Editing an antibody Fv against an Acinetobacter DUF1311 protein

The surface this antibody covered on the DUF1311 domain-containing protein from Acinetobacter was a helical face with both hydrophobic and polar side chains. The structures and binding outcomes described here were all predicted by computer, and none was measured.

Target sequence: MEFEKILISKFGLGLLMIVMSNLSYAELVQKLSQTQYDQRLQQYTVQINETKKVLDDPSAKSDAATQKHAFCTRLKVYQQIADMSQANIKLGGANIMLMAANSFLERQKQSFTDSGMTEQVFCAASKVEH

Starting Fv: VH: QVQLVQSGAEVKKPGSSVKVSCKASGGNFTYRFISWVRQAPGQGLEYLGEVFIPFDETNYNKKFKGRVTITADKSTSTAYMELSSLRSEDTAVYYCARFAYGDDDDEDSQDYWGQGTMVTVSS VL: DVVMTQSPLSLPVTLGQPASISCRSSQSVVYSNGYNILNWFQQRPGQSPRRLIYKISNRDSGVPDRFSGSGSGTDFTLKISRVEAEDVGVYYCMQLNLNGLTFGQGTKLEIK

A model of the two together, with the target as the first chain:
């Protein structure tokens, strides 16, 4: 009973996060105006640039777990850019952003294949604790 | 109208470096590649590399990867190409360019070239 | 790295006759992912290059219809149905992909 209440509370919080994630995905694949598309790209650009502070700054002093999390976030954001751009391919900048995002993702997929690893395996380990 | 305006001609000694600027005006600078291409006297066009400006992601011709650095500054709409360890065979006109990848119905369908920057490497 | 090989490198043509320039890539130029693009450029004496043909066969604005592009896979062709005096110059093919771009060596077209 207390365990079930605690599990339900954590499940309810996790369900909220799942719902929020699903809503974000739905927004990514919907048809947008040019202004809405540009605003979403700006938001994604901020997220990509934040990962650069961890991954690309030679003065950064972060541990391997933080670097892994930043890298997996970058992969997710590039995929979100690709999905949104494909759904809105007729908008200005969408074709270029799709090409650039897929270029990054393809280079990472090749690197994983060369090492015998997949993105799912690499990034899944950074997720949930018990 | 999109315009790419480059810095002026340079005369350099072997072993030094040169940094050429390319200022863009009259268009969207942020969601673009800026590419660098050179042409030695009497020779063909040669790609050096490019930068994707939103994320500062670069691609380099392997021939030059150790010597070429390409950057961009969004606040000034300016791209830069730096070539180090200059040799006499690096004497060329250096162009920045914006090549179209996309649709054929607006400025995204057009290619734009800078006016070129002559770099002369001589002792 | 993609290598683009043009043939011929020198093309003397009689005024009013057709001309044909071949471009071969070391890797397939395929639009399966939308990223592989093949373009043709003209460089007149003393001028910067200009794009003539984009995406294999599309003429740029202001390019005469005597210019046409064709090809697929690794083999591409630029044709001029009737060469005019203003067509003198060097012609380049260029492949554009996710890792950058590569020019062919150029074909110098001259009037005999």
């Amino acid at each position: 009973m207390e365990f079930e209440k605690i599990l339900i509370s954590k499940f309810g919080l996790g369900l909220l996060m799942i719902v929020m994630s699903n809503l974000s995905y739905a927004e990514l694949v919907q048809k947008l105006s040019q202004t809405q598309y540009d605003q979403r790209l700006q938001q994604y650009t901020v997220q990509i640039n934040e990962t650069k502070k961890v991954l690309d700054d030679p003065s950064a002093k972060s541990d391997a777990a933080t670097q892994k999390h930043a890298f997996c976030t970058r992969l997710k954001v590039y995929q979100q850019i690709a999905d949104m751009s494909q759904a809105n391919i007729k908008l200005g900048g969408a074709n270029i952003m799709l090409m650039a995002a897929n270029s990054f993702l393809e280079r990472q997929k090749q690197s994983f294949t060369d090492s015998g690893m997949t993105e799912q395996v690499f990034c899944a380990a950074s997720k949930v604790e018990h | 109208q999109v315009q790419l305006v480059q810095s002026g001609a340079e005369v350099k000694k072997p072993g030094s470096s040169v940094k050429v600027s390319c200022k863009a005006s009259g268009g969207n600078f942020t969601y673009r590649f800026i590419s660098w291409v050179r042409q030695a006297p009497g020779q063909g066009l040669e790609y050096l590399g490019e930068v994707f400006i939103p994320f500062d992601e670069t691609n380099y011709n392997k021939k030059f990867k150790g010597r070429v650095t390409i950057t961009a500054d969004k606040s000034t709409s300016t791209a830069y190409m730096e070539l180090s360890s200059l040799r006499s065979e690096d004497t060329a006109v250096y162009y920045c360019a914006r090549f179209a990848y996309g649709d054929d119905d607006d400025e995204d369908s057009q290619d734009y070239w800078g006016q070129g920057t002559m770099v002369t490497v001589s002792s | 790295d993609v290598v683009m090989t043009q043939s011929p490198l020198s093309l003397p043509v009689t005024l009013g006759q057709p001309a044909s320039i071949s471009c071969r890539s070391s890797q397939s130029v395929v639009y399966s992912n939308g990223y592989n693009i093949l373009n043709w450029f003209q460089q007149r004496p003393g001028q910067s290059p200009r794009r003539l043909i984009y995406k294999i066969s599309n003429r740029d604005s202001g390019v005469p219809d005597r210019f046409s592009g064709s090809g697929s896979g690794t083999d591409f062709t630029l044709k001029i149905s009737r060469v005019e005096a203003e067509d003198v110059g060097v012609y380049y093919c260029m492949q554009l992909n996710l890792n950058g771009l590569t020019f062919g060596q150029g074909t110098k077209l001259e009037i005999k």

H: and L: mark the antibody's heavy and light chains, each numbered sequentially, and residues without a prefix belong to the target. Every mutant was compared with the parent sequence, meaning the best design up to that point.

The first mutant was H:Phe52Val + H:Phe55Tyr, both in CDR-H2. H:Phe52 had rested against Ile96, Met97 and Ala100, while H:Phe55 lay among Thr45, Ile48, Tyr78, Ile81 and Met97, with a backbone hydrogen bond to Lys52. Predicted binding was weaker, and no reliable pose emerged. Valine may have left a gap, or the tyrosine hydroxyl may have suited its greasy surroundings poorly, but the two effects could not be separated.

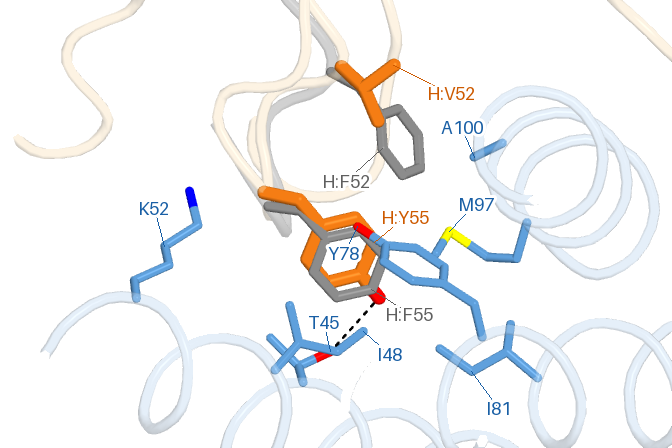
H:Phe52Val + H:Phe55Tyr, with old side chains gray, new ones orange, and target residues including Ile48, Tyr78, Met97 and Ala100 blue. The close-ups each come from a single predicted structure, whose polar contacts are dashed; the text goes by what most predictions agree on, which may be fewer bonds.

H:Gly102Tyr added a ring in CDR-H3, where glycine had only grazed Asn95. Computed binding stayed about level, so the edit was dropped. The tyrosine settled against Asn95, but L:Leu98 lost its backbone hydrogen bond to Ser103, which may have offset the gain.

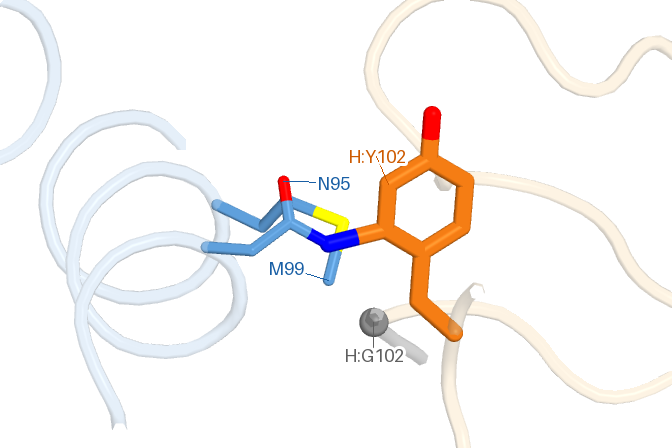
H:Gly102Tyr beside the target's Asn95 and Met99.

H:Phe52Leu changed only the ring that covered Ile96, Met97 and Ala100. This mutant was predicted to bind worse, and it could not be placed on the target with confidence. Since leucine is also hydrophobic, the position probably depended on the size or flat shape of phenylalanine.

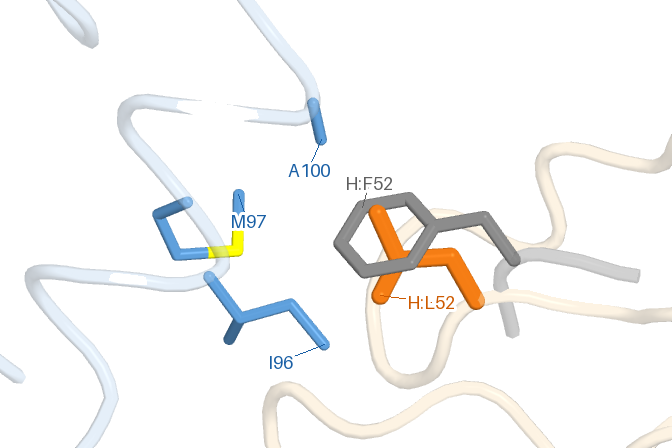
H:Phe52Leu with the target's Ile96, Met97 and Ala100.

In CDR-H3, H:Tyr101Lys replaced a ring that had leaned on Ile96 and Met99. Computed binding went up, and this mutant became the parent sequence. Lysine made only glancing contact with Met99, while H:Asp104 came to rest on Asn95 and L:Leu98 lost its backbone hydrogen bond to Ser103. These contacts did not readily explain the improvement.

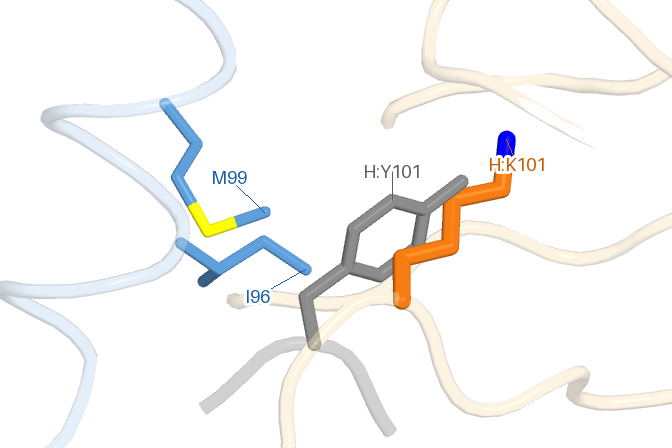
H:Tyr101Lys next to Ile96 and Met99 of the target.

L:Asn33Ser shortened a CDR-L1 residue that had touched Glu106. The edit was predicted to be harmless, and it was not kept. Serine just brushed Met99, and H:Asp104 no longer lay against Asn95, suggesting that neither lost contact mattered much.

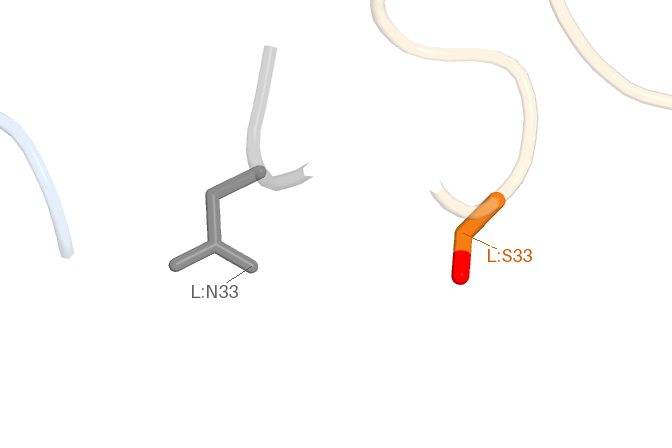
L:Asn33Ser, with the old binder superimposed on the new pose.

Next came H:Pro54Leu in CDR-H2, where proline had contacted Met97 and made a backbone hydrogen bond to Thr45. Predicted binding was stronger, and the leucine was carried forward. It kept only the Met97 contact, but H:Phe33 gained Ala100, and H:Glu57 reached Phe104 and formed a salt bridge with Arg107. Hydrogen bonds from H:Tyr31 to Asp38 and from H:Asp56 to Lys52 disappeared, as did the contact of L:Leu98 with Met99. Proline restricts the backbone, so removing it may have let the loop sit more favorably.

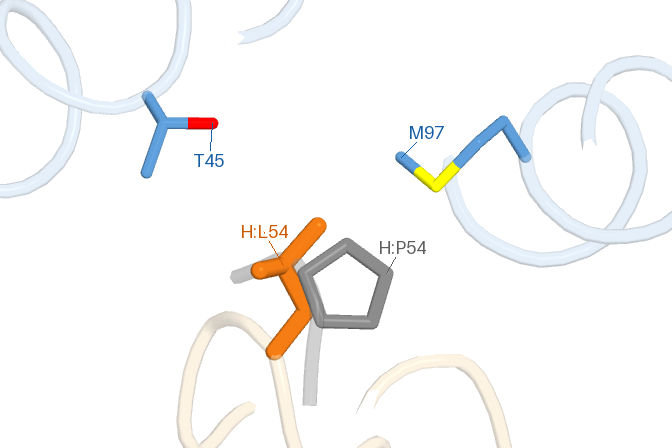
H:Pro54Leu with the target's Thr45 and Met97.

H:Phe33Gly + H:Gly102Arg altered a CDR-H1 ring lying on Ala100 and the CDR-H3 glycine at the edge of Asn95. Computed binding went down sharply, leaving no trustworthy pose. Losing the ring could have opened a cavity, and arginine could have crowded its loop. Either or both might have been responsible.

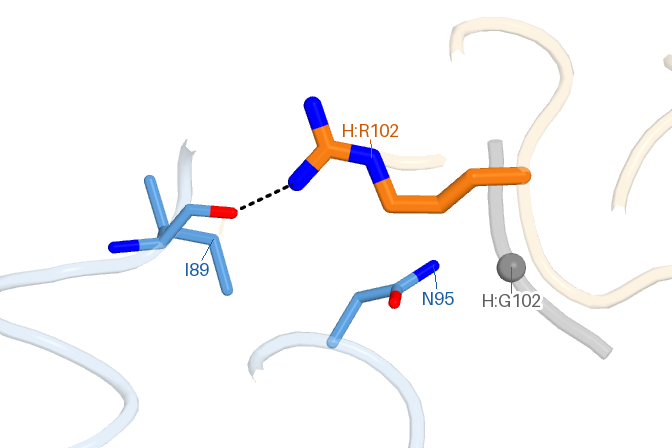
The H:Gly102Arg edit near the target's Ile89 and Asn95.

H:Lys101Tyr restored the original residue where lysine now lay against Met99. Predicted binding hardly moved, so lysine stayed. Tyrosine again covered both Ile96 and Met99, to no evident benefit. The earlier advantage of lysine may therefore have depended on its context, before H:Leu54 was introduced.

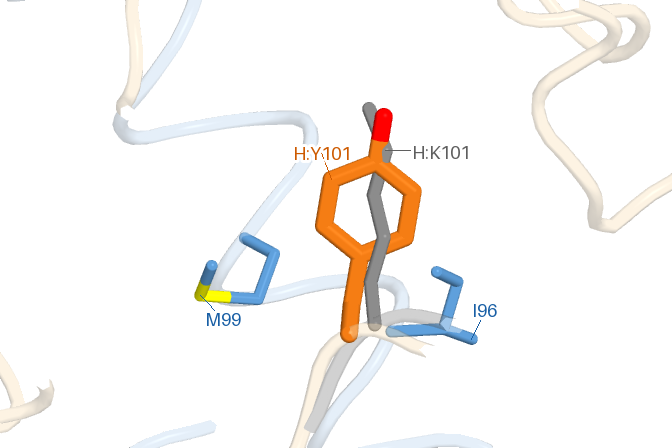
H:Lys101Tyr alongside the target's Ile96 and Met99.

H:Glu57Asp + L:Leu98Tyr involved both chains. The CDR-H2 glutamate had hydrogen-bonded to Tyr78, touched Phe104 and paired with Arg107. The CDR-L3 leucine had lain along Asn102, Ser103 and Glu106, with a backbone hydrogen bond to Ser103. The mutant was predicted to bind far better, and both edits entered the parent sequence.

Aspartate kept Phe104 and the Arg107 salt bridge but gave up Tyr78. Tyrosine retained the leucine's contacts, adding Met99 and a hydrogen bond to Asn102. Elsewhere, H:Asp56 formed a salt bridge with Lys52, while H:Tyr31 left Leu41 and L:Tyr35 lost its hydrogen bond to Asn102. A ring with a polar tip plausibly suited this mixed stretch of helix, and the shorter acid may have helped seat CDR-H2, but neither edit was tested alone.

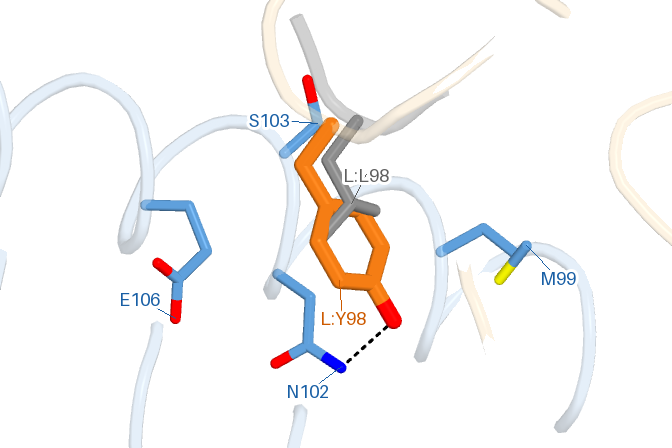
The L:Leu98Tyr edit with the target's Met99, Asn102, Ser103 and Glu106.

H:Tyr31Phe removed the hydroxyl from a CDR-H1 ring touching Met97. Computed binding was essentially unchanged, and the parent sequence stood. Phenylalanine held Met97 and also reached Leu41, so the hydroxyl seemed dispensable.

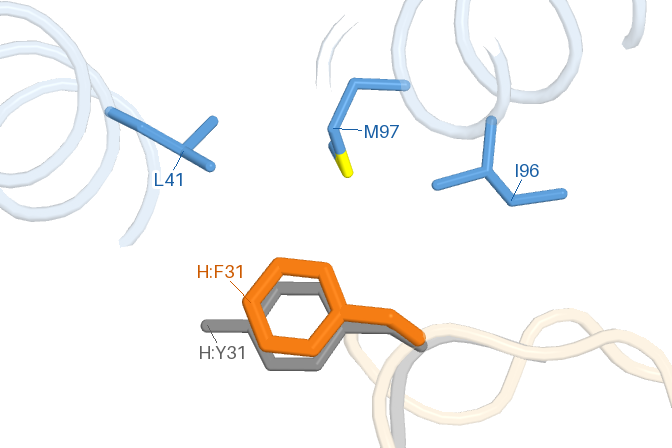
H:Tyr31Phe among the target's Leu41, Ile96 and Met97.

In H:Phe55Asn + H:Asp108Met, the phenylalanine had still been nestled among Thr45, Ile48, Tyr78, Ile81 and Met97, whereas the CDR-H3 aspartate had no consistent partner on the target. Predicted binding was much weaker, and no dependable pose was found. A small polar amide would be expected to fill that hydrophobic site badly, although the methionine could also have contributed.

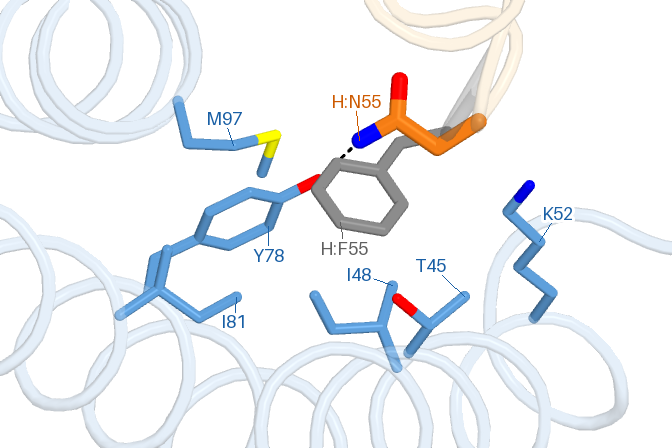
The H:Phe55Asn edit with the target's Thr45, Ile48, Lys52, Tyr78, Ile81 and Met97.

H:Asp108Leu changed that same unengaged aspartate by itself. It made little difference to computed binding and was left behind. Leucine merely skimmed Ile96. This tolerance of a hydrophobic residue pointed toward H:Phe55Asn as the cause of the preceding loss, though leucine is an imperfect stand-in for methionine.

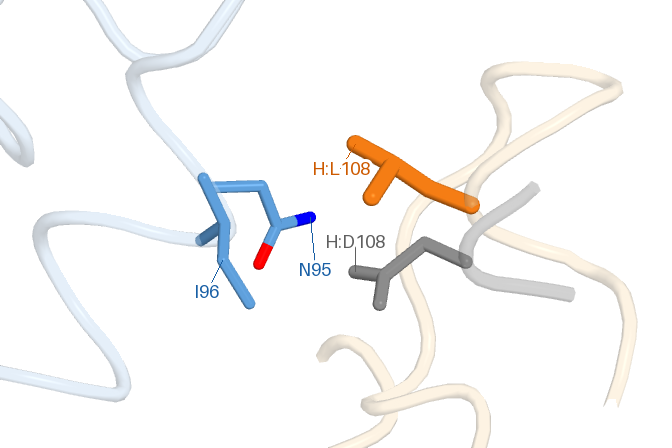
H:Asp108Leu near Asn95 and Ile96 of the target.

L:Ile37Asn put a polar side chain at a CDR-L1 position with no lasting hold on the target. The mutant was predicted to bind about as well as the parent sequence, which was retained. Asparagine found no regular partner either, as would be expected outside the contact surface.

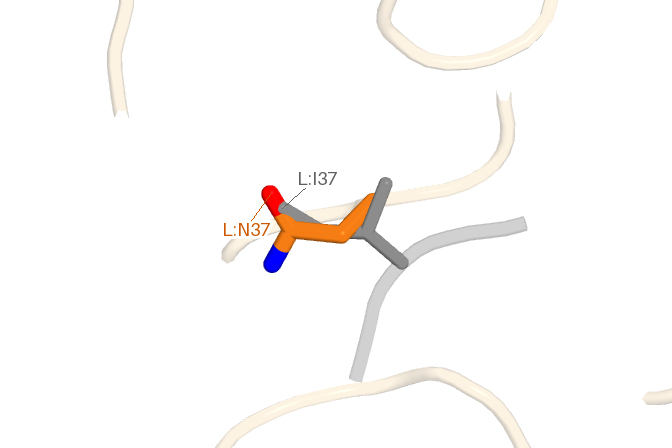
L:Ile37Asn, with no target residue near enough to be shown.

H:Phe33Val shrank the CDR-H1 residue that now covered Ile96 and Ala100. The edit was predicted to be very harmful. Valine scarcely reached Ile96 and Met99, and H:Tyr31, H:Phe52 and H:Leu54 all lost Met97. H:Phe52 instead picked up Met99 and Ser103, and H:Arg32 met Ile96. The large ring probably kept neighboring residues aligned over Met97, which would also fit the earlier loss in the mutant containing H:Phe33Gly.

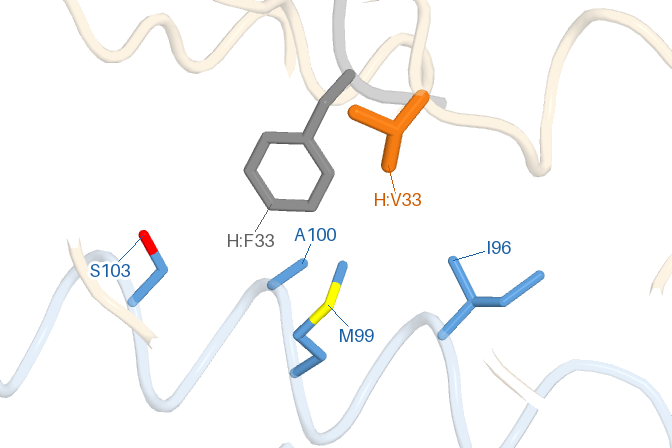
H:Phe33Val with the target's Ile96, Met99, Ala100 and Ser103.

H:Asp57Arg + H:Asp104Asn replaced two acids. The first had touched Phe104 and paired with Arg107, while the second, in CDR-H3, had only faint contact with Asn95. Computed binding went down steeply. Arginine kept Phe104 and formed a salt bridge with the target's Asp56, but sat near the positively charged Arg74. Asparagine hydrogen-bonded to Asn95, H:Phe52 took over Ile96 from H:Phe33, and H:Asp56 lost its salt bridge to Lys52. Reversing a charge among basic target residues seemed the likelier cause, though the edits were not separated.

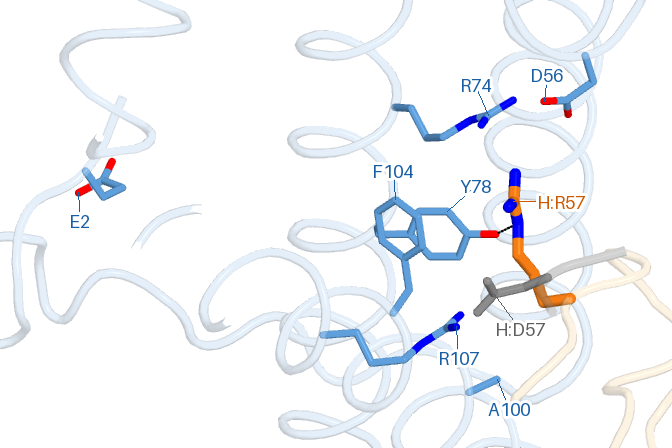
The H:Asp57Arg edit with target residues including Asp56, Arg74, Phe104 and Arg107.

In H:Thr58Glu + L:Tyr98Gln, the CDR-H2 threonine had made a backbone hydrogen bond to Arg107, and the tyrosine had spanned Met99, Asn102, Ser103 and Glu106. This mutant was predicted to bind far worse. Glutamate preserved the backbone bond. Glutamine still touched Asn102 and Ser103 and kept the backbone bond to the latter, but lost Met99, Glu106 and the hydrogen bond to Asn102. Meanwhile L:Tyr31 replaced L:Tyr35 on Met99, H:Phe52 gained Ile96, and H:Leu54 gained Thr45. Losing the broad ring was a plausible explanation, but the added charge could not be ruled out.

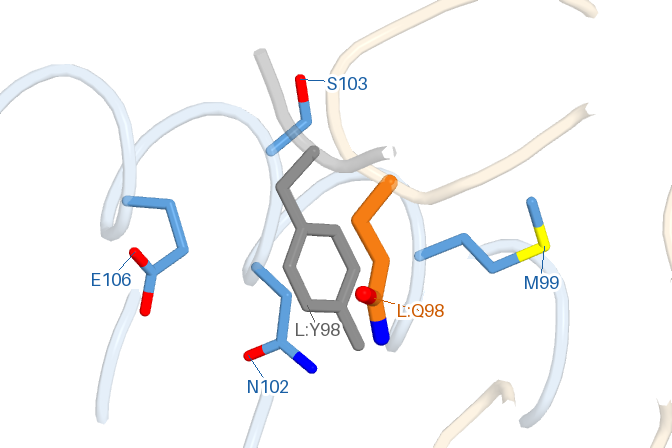
The L:Tyr98Gln edit beside the target's Met99, Asn102, Ser103 and Glu106.

The best design overall was H:Pro54Leu + H:Glu57Asp + H:Tyr101Lys + L:Leu98Tyr. It was predicted to bind far better than the starting Fv, with a confidently modelled interface.

Final Fv: VH: QVQLVQSGAEVKKPGSSVKVSCKASGGNFTYRFISWVRQAPGQGLEYLGEVFILFDDTNYNKKFKGRVTITADKSTSTAYMELSSLRSEDTAVYYCARFAKGDDDDEDSQDYWGQGTMVTVSS VL: DVVMTQSPLSLPVTLGQPASISCRSSQSVVYSNGYNILNWFQQRPGQSPRRLIYKISNRDSGVPDRFSGSGSGTDFTLKISRVEAEDVGVYYCMQLNYNGLTFGQGTKLEIK

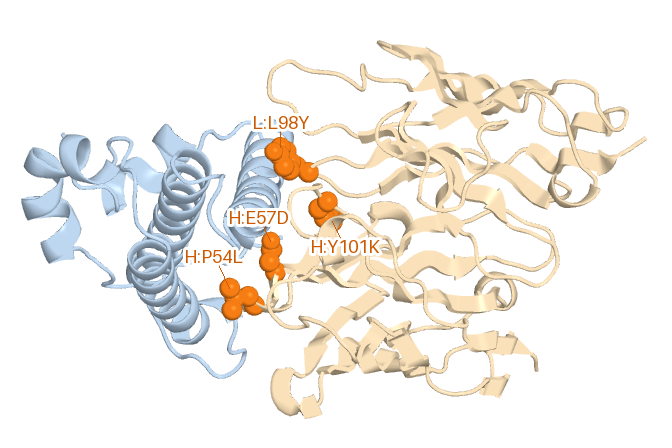
The whole final complex, with the target pale blue, the binder pale orange and side chains that differ from the start as orange spheres.

Against this target, the predictions favored an aromatic core: H:Phe33 and H:Phe52 over the patch formed by Ile96, Met97 and Ala100, and H:Phe55 among Thr45, Ile48, Tyr78, Ile81 and Met97. Beside them, H:Leu54 was preferred to proline. The best design flanked this core with acids, H:Asp56 facing Lys52 and H:Asp57 facing Arg107, and used L:Tyr98 for both packing and hydrogen bonding along the helix from Met99 to Glu106.

The predictions argued against shrinking H:Phe33 or H:Phe52. On the less certain evidence of paired edits, they also disfavored making H:Phe55 more polar, putting a positive charge opposite Arg107, and removing the ring of L:Tyr98. Small extra contacts from CDR-H3 to Asn95 or Ile96, like the CDR-L1 edits tried, were not enough by themselves to raise computed binding.